# Minibinder variants against a DUF4440 domain-containing protein

Target, a DUF4440 domain-containing protein: MKTLLLLLASLSAFAQTSTDEAAVRTTIKLMFDGMRKGDSTQIKNTFLPGGSLQTIAKNKEGDVSVRTEDLNKFAASVVKYPAFTLDERLSAMDIKIDAELATAWTPYVFYLKDQKSHCGVNAFTLVKVNGNWKIQSIIDTRRKDNCPDLPKP

Starting minibinder: QTAAEIRREALQYIAAARQAIARGADDKELAKLFNDLFDFMLDEDHPDFNYLSEGMGEQKFRIAEVLAEREDNEARRRRHGRGQ

Computed backbone of the complex, before any changes:
Amino acid sequence: MKTLLLLLASLSAFAQTSTDEAAVRTTIKLMFDGMRKGDSTQIKNTFLPGGSLQTIAKNKEGDVSVRTEDLNKFAASVVKYPAFTLDERLSAMDIKIDAELATAWTPYVFYLKDQKSHCGVNAFTLVKVNGNWKIQSIIDTRRKDNCPDLPKP
Amino acid sequence: QTAAEIRREALQYIAAARQAIARGADDKELAKLFNDLFDFMLDEDHPDFNYLSEGMGEQKFRIAEVLAEREDNEARRRRHGRGQ
Repeated sequence: MKTLLLLLASLSAFAQTSTDEAAVRTTIKLMFDGMRKGDSTQIKNTFLPGGSLQTIAKNKEGDVSVRTEDLNKFAASVVKYPAFTLDERLSAMDIKIDAELATAWTPYVFYLKDQKSHCGVNAFTLVKVNGNWKIQSIIDTRRKDNCPDLPKP
Repeated sequence: QTAAEIRREALQYIAAARQAIARGADDKELAKLFNDLFDFMLDEDHPDFNYLSEGMGEQKFRIAEVLAEREDNEARRRRHGRGQ
């Protein structure tokens, strides 16, 4: 009985984690697909209310700061671009999950209509709320040097 | 850097983008200008000047439109050129 209960608990935890990882991947994919399509509703629906978008920035003197962008302004600005001009391509999604918490480490290259523009890494924090994974925050780095070539999604 | 210097630099980026578009600059140059505009707007040391931020944003959108129009025109030529 004790051994069977341990096996059932382990199997249940494994199945939950595999399902949750796929759902986290879907949420992240929907956000970037929304950017590509110019779909502000799809973008906003991947976030929790009050979810944050941040970029690590450097000034000309090399001082590091964090810039926060309003999600509603971000989503509205994306809609102004022709569809399929804003194309952030990911080389990986390294996901870690603990219960209702997920993080994702996603190296990226941004393309403006197939022209390589910049690259970096996104660090995502996601929360499972009412059975759905939502983005709580994204913070990224950004550089123009040594960006790899990535295929179209 | 002073606010007046920052404002002058922002106007220079706007002018450079307008001139490059009018001159028919290639996709690589336009994409670089897009990124320069974005980097300038991202700098936390720059004051929030809504009218200049709007003008810089317009140039980013215009560059993206030009690149999209070029791809659409190329796709049409490929379809018609294959019939020739």

None of these binders was made or tested, so every structure and binding effect below is a computed prediction.

## 1. Ala31Val

The binder's Ala31, in helix 2, rests against target Gln115. What happens to binding if we introduce Ala31Val?

Prediction: Binding increases. Val31 reaches target Ser117 as well as Gln115, and binder Asp27 and Asn35 gain hydrogen bonds to the same stretch. The larger side chain probably fills spare room. This variant becomes the parent, the best design so far and the base for further mutations.

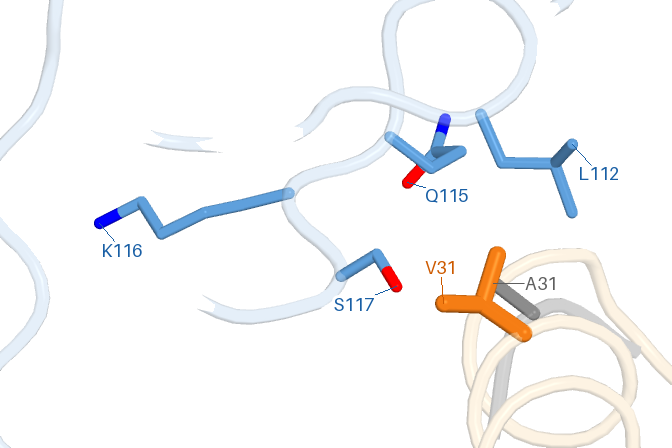
Ala31Val, with the old side chain gray, the new one orange, and target Leu112, Gln115, Lys116 and Ser117 blue. Only one of the repeated predictions is pictured each time, with dashes for its possible hydrogen bonds; only those that persist from model to model count as bonds in the text.

## 2. Lys60Ala

Lys60, in the binder's helix 3, only grazes target Tyr81. What does Lys60Ala do to binding?

Prediction: It impairs binding severely, so the parent stays. Alanine grazes Tyr81 too, and the contacts don't explain the loss.

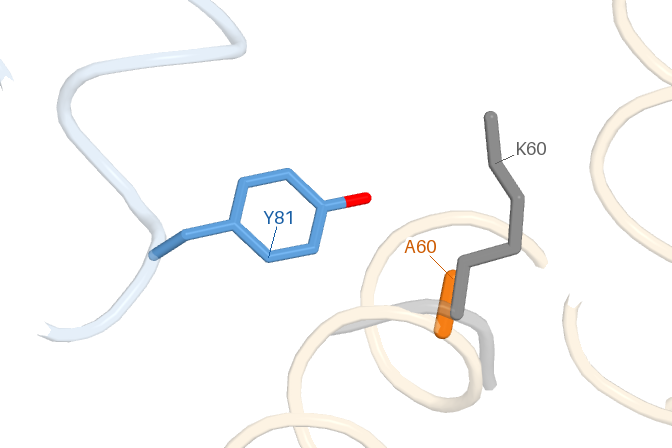
Lys60Ala beside target Tyr81.

## 3. Asn35Tyr/Phe61Thr/Leu67Lys

Binder Asn35, in helix 2, hydrogen-bonds to target Ser117 and touches Lys144. In helix 3, Phe61 lies against target Lys80 and Tyr81, and Leu67 against target Leu112 and Lys113. True or false: Asn35Tyr/Phe61Thr/Leu67Lys makes a weaker binder?

Prediction: True, far weaker, with no reliable bound structure. Lost hydrogen bonds or a new charge beside hydrophobic Leu112 could be responsible, but the mutations can't be judged separately. The parent is kept.

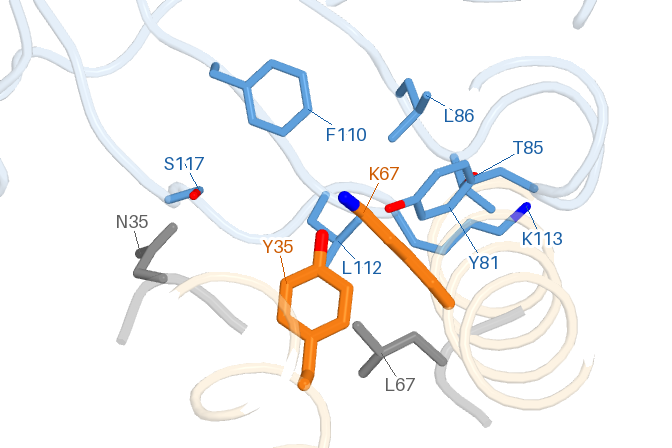
Asn35Tyr and Leu67Lys laid onto the parent's pose, with target Tyr81, Thr85, Leu86, Phe110, Leu112, Lys113 and Ser117.

## 4. Phe61Val

The ring of binder Phe61 leans on target Lys80 and Tyr81. If we swap in Phe61Val, does the binder hold on any differently?

Prediction: Yes, it holds on better, and Val61 joins the parent. Valine keeps both neighbours, although binder Leu42 loses a backbone hydrogen bond to target Arg67. A compact hydrophobic group may fit this surface more comfortably than a bulky ring.

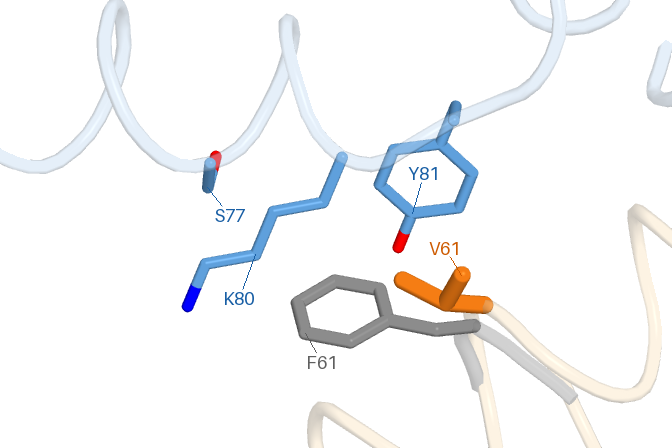
Phe61Val with target Ser77, Lys80 and Tyr81.

## 5. Phe34Tyr/Leu42Tyr/Glu65Thr

Binder Phe34, in helix 2, contacts target Tyr81 and Leu112. Loop residue Leu42 meets target Thr55 and Arg67, while Glu65 in helix 3 meets target Pro82. Does Phe34Tyr/Leu42Tyr/Glu65Thr tighten or loosen the modelled complex?

Prediction: It loosens the complex greatly, leaving the binder's placement uncertain. An added hydroxyl at 34 or extra bulk at 42 might disturb the packing, though neither is tested alone. The parent stands.

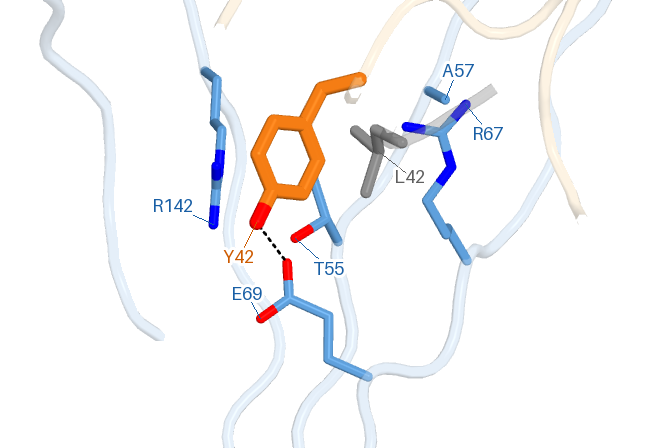
Leu42Tyr with target Thr55, Ala57, Arg67, Glu69 and Arg142.

## 6. Glu71Gly

Binder Glu71, in helix 3, touches target Lys113 and sits near target Asp114, another negative charge. Does Glu71Gly improve recognition of the target?

Prediction: No, recognition is about the same, and the parent keeps Glu71. Glycine hardly reaches Lys113, and binder Leu67 loses its contact with that lysine. Relief from charge repulsion may be offset by the lost packing.

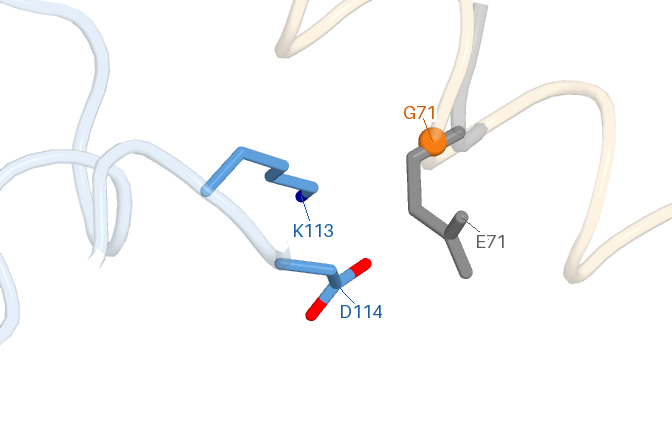
Glu71Gly beside target Lys113 and Asp114.

## 7. Phe38Asp/Met41Glu/Glu74Arg

Binder Phe38, in helix 2, lies against target Arg142. Met41 in the loop and Glu74 in helix 3 have no lasting contact with the target. What happens to binding with Phe38Asp/Met41Glu/Glu74Arg?

Prediction: Binding increases, and all three mutations are carried forward. Asp38 forms a salt bridge with Arg142. Glu41 skims target Ala57, Ser65 and Arg67, and Arg74 skims target Gln115. Binder Asp39 gains a backbone hydrogen bond to Arg67, while Leu42 leaves target Thr55 and Arg67. Pairing an acid with Arg142 is a plausible source of the gain, but no variant isolates it.

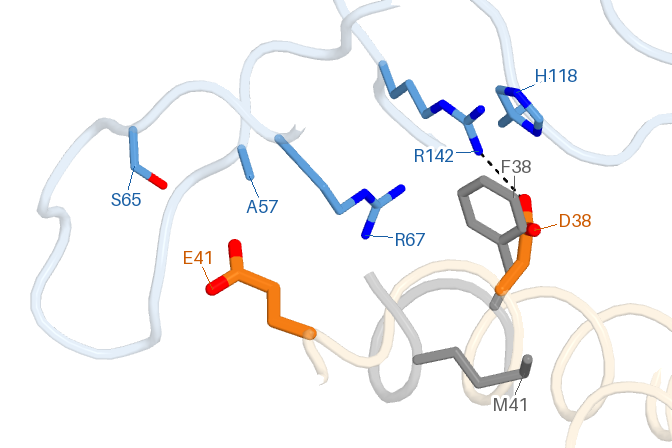
Phe38Asp and Met41Glu with target Ala57, Ser65, Arg67, His118 and Arg142.

## 8. Asp38Leu/Phe49Asp/Leu67Asp

Binder Asp38 pairs with target Arg142. In helix 3, Phe49 brushes target Lys73, and Leu67 contacts target Leu112 and Lys113. What does Asp38Leu/Phe49Asp/Leu67Asp do to binding?

Prediction: It impairs binding severely, and no dependable pose emerges. Leucine cannot form the salt bridge, and replacing hydrophobic residues with aspartate, a poor helix former, may unsettle helix 3. The parent is unchanged.

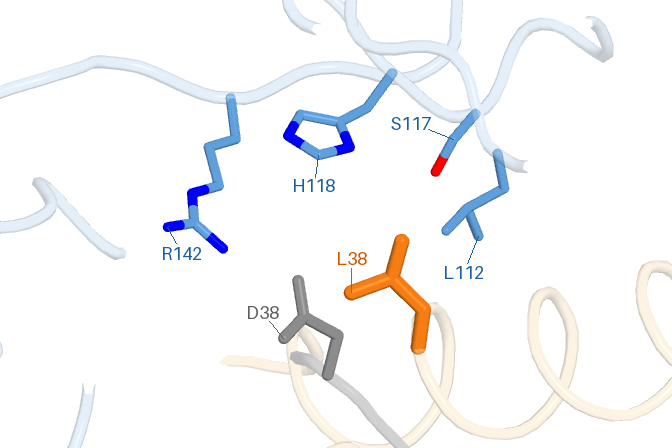
Asp38Leu with target Leu112, Ser117, His118 and Arg142.

## 9. Glu71Gly

In the current parent, Glu71 still touches target Lys113 and lies near Asp114. True or false: Glu71Gly weakens this binder?

Prediction: False, it becomes stronger, and Gly71 joins the parent. Glycine only grazes those target residues, but binder Arg74 now forms a salt bridge with Asp114. Meanwhile, binder Ala68 loses contact with Lys113, and binder Asp27 comes near the like charge of Asp114.

Removing the glutamate may free Arg74 to pair with the target. In variant 6, position 74 was itself a glutamate and could not do so, which suggests why a neutral mutation can deserve another look once its neighbours change.

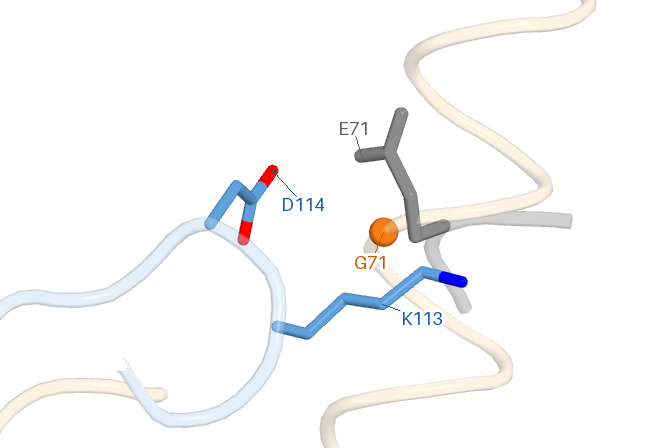
Glu71Gly with target Lys113 and Asp114.

## 10. Asp38Glu

Binder Asp38 makes a salt bridge with target Arg142. If we lengthen it with Asp38Glu, does the binder hold on any differently?

Prediction: Not really, and Asp38 stays. Glutamate keeps the bridge and adds a backbone hydrogen bond to target Arg67. The site seems to accept an acid of either length.

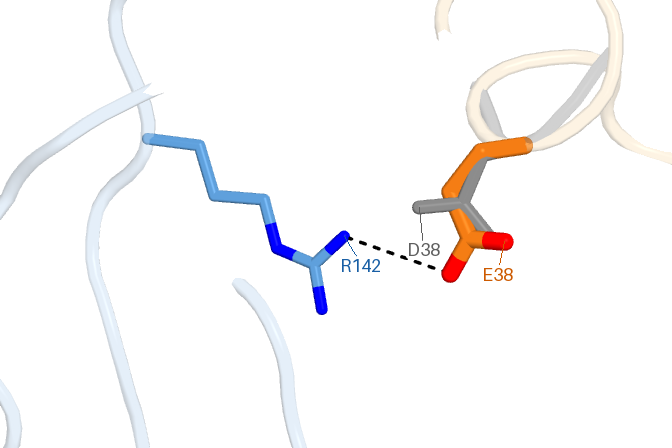
Asp38Glu beside target Arg142.

## 11. Asp39Thr/Glu41Leu/Glu65Leu

Binder Asp39, in helix 2, has a salt bridge to target Lys144 and a backbone hydrogen bond to target Arg67. Glu41 now rests on that arginine, and Glu65 on target Pro82. Does Asp39Thr/Glu41Leu/Glu65Leu tighten or loosen the modelled complex?

Prediction: It loosens the complex, so the parent is retained. Both leucines keep the old contacts and Thr39 keeps the hydrogen bond, but its salt bridge is gone. Binder Asp36 pairs with Lys144 instead. Removing three acids may make the binder a poorer match for this lysine- and arginine-rich surface.

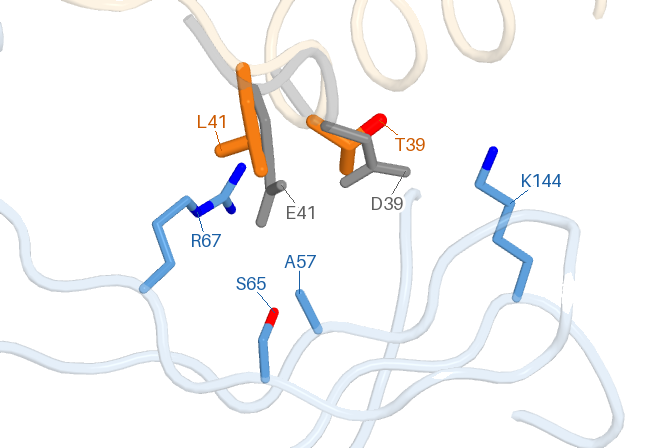
Asp39Thr and Glu41Leu with target Ala57, Ser65, Arg67 and Lys144.

## 12. Asp72Trp

Binder Asp72, in helix 3, forms a salt bridge with target Lys113. Does Asp72Trp improve recognition?

Prediction: No, recognition worsens, and Asp72 stays. Tryptophan finds no stable partner on the target, and the bridge from binder Arg74 to target Asp114 also disappears. The two neighbouring charge pairs may support each other.

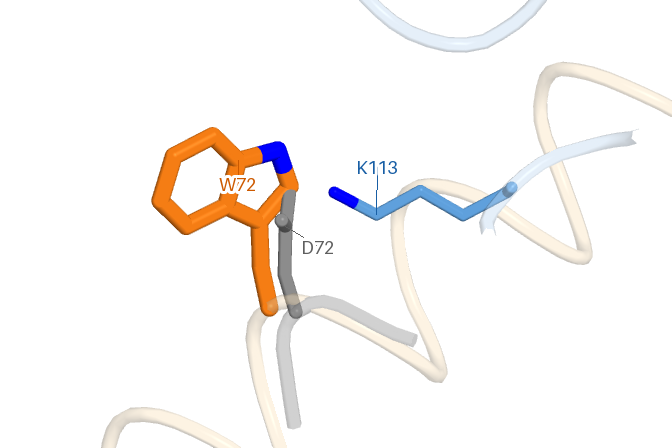
Asp72Trp beside target Lys113.

## 13. Glu41His

Glu41, in the binder's loop, lies against target Arg67. What happens to binding if we introduce Glu41His?

Prediction: Binding stays about level, and the parent keeps Glu41. Histidine lies against Arg67 as well, suggesting that this contact does not need a negative charge.

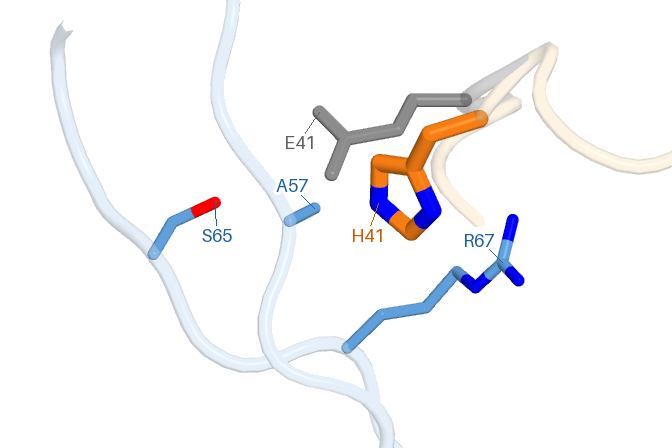
Glu41His with target Ala57, Ser65 and Arg67.

## 14. Phe40Leu/Glu44Asp/Asp72Val

In the binder's loop, Phe40 brushes target Arg67 and Glu44 forms a salt bridge with target Lys73. Asp72 pairs with target Lys113. What does Phe40Leu/Glu44Asp/Asp72Val do to binding?

Prediction: It impairs binding greatly, and the parent stands. Leu40 still brushes Arg67, but Asp44 and Val72 lose their partners, and binder Arg74 parts from target Asp114. New packing of binder Asn35 on target Ser117, and of binder Leu67 on Lys113, does not compensate. The lost salt bridges are the likely cause, with aspartate perhaps too short to reach Lys73.

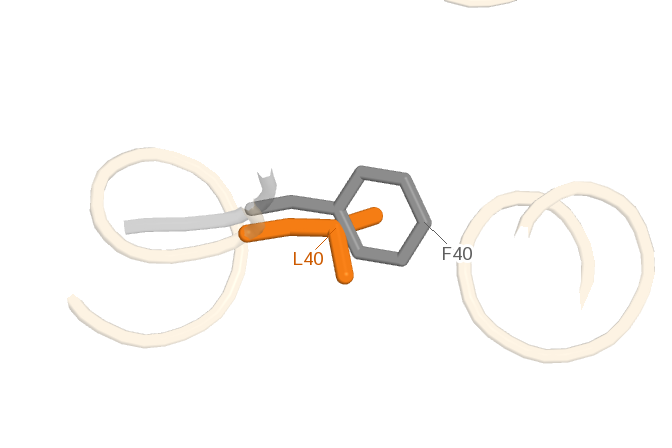
Phe40Leu, with no target residue near enough to draw.

## 15. Lys60Met

Binder Lys60 makes only glancing contact with target Tyr81. True or false: Lys60Met makes a weaker binder?

Prediction: False, binding barely shifts, and Lys60 stays. Methionine also grazes Tyr81. Binder Ala68 gains contact with target Thr85, while Asp39 loses its backbone hydrogen bond to target Arg67. Set beside Lys60Ala, tried on an earlier parent, this hints that side-chain length matters more here than charge.

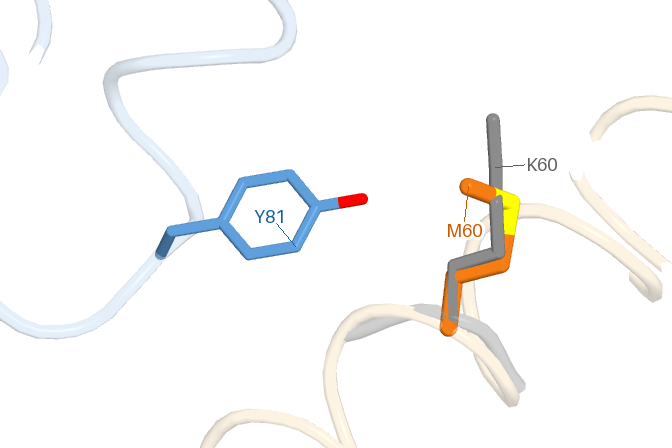
Lys60Met beside target Tyr81.

## 16. Val31Ile

Binder Val31 sits against target Gln115 and Ser117. If we swap in Val31Ile, does the binder hold on any differently?

Prediction: Not really, so Val31 remains. Isoleucine touches the same residues, while binder Asp27 loses its hydrogen bond to Gln115. Valine may already fill the useful space.

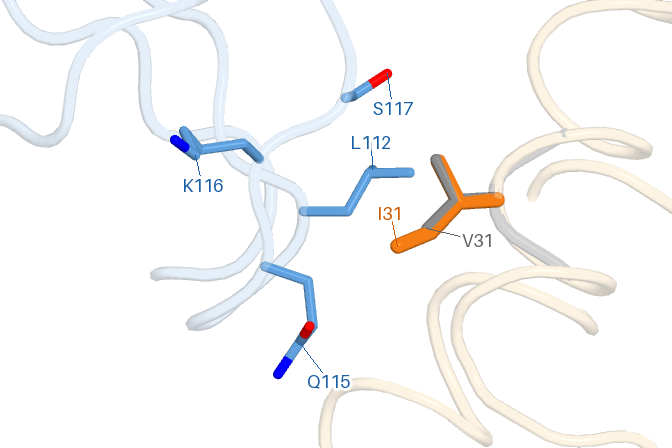
Val31Ile with target Leu112, Gln115, Lys116 and Ser117.

## 17. Asp27Ala/Lys60Met/Leu67Ser

Binder Asp27, in helix 2, hydrogen-bonds to target Gln115 and lies near Asp114. Lys60 grazes target Tyr81, and Leu67 rests on target Leu112. Does Asp27Ala/Lys60Met/Leu67Ser tighten or loosen the modelled complex?

Prediction: It loosens the complex sharply, with no trustworthy bound arrangement, and the parent is kept. Lys60Met alone is tolerated, so suspicion falls on losing the hydrogen bond at 27, the hydrophobic contact at 67, or both.

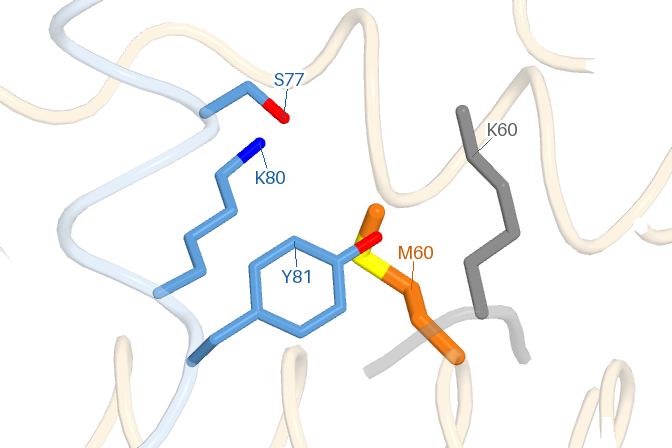
Lys60Met with target Ser77, Lys80 and Tyr81.

## The best design

Variant 9 is the best overall, with far better predicted binding than the start. It carries Ala31Val/Phe38Asp/Met41Glu/Phe61Val/Glu71Gly/Glu74Arg.

Final sequence: QTAAEIRREALQYIAAARQAIARGADDKELVKLFNDLDDFELDEDHPDFNYLSEGMGEQKVRIAEVLAERGDNRARRRRHGRGQ

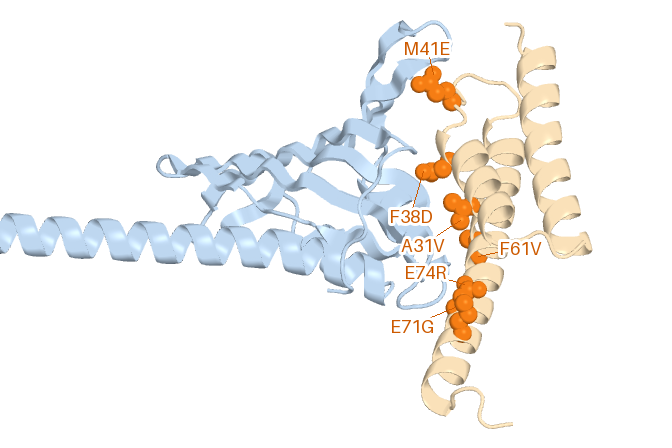
The whole final complex, with the target pale blue, the binder pale orange, and side chains that differ from the start as orange spheres.

## What this target wants from a binder

The predictions favor well-sized hydrophobic side chains on binder helices 2 and 3. Valine or isoleucine suits position 31, against target Gln115 and Ser117, and valine beats phenylalanine at 61, against target Lys80 and Tyr81. Binder Phe34 and Leu67 cover target Leu112, while Asp27 and Asn35 supply nearby hydrogen bonds. Every variant changing one of these four fares far worse, though always alongside other mutations.

The predictions also favor complementary charges: binder Asp38 or Glu38 for target Arg142, Asp39 for target Lys144, Glu44 for target Lys73, and Asp72 for target Lys113. Binder Arg74 pairs with target Asp114 once position 71 is glycine. Position 41 is more forgiving, accepting glutamate or histidine.

The computed results argue against shrinking binder position 60 to alanine, placing charged or small polar residues at 67, and trading salt-bridging acids, especially Asp72, for uncharged side chains.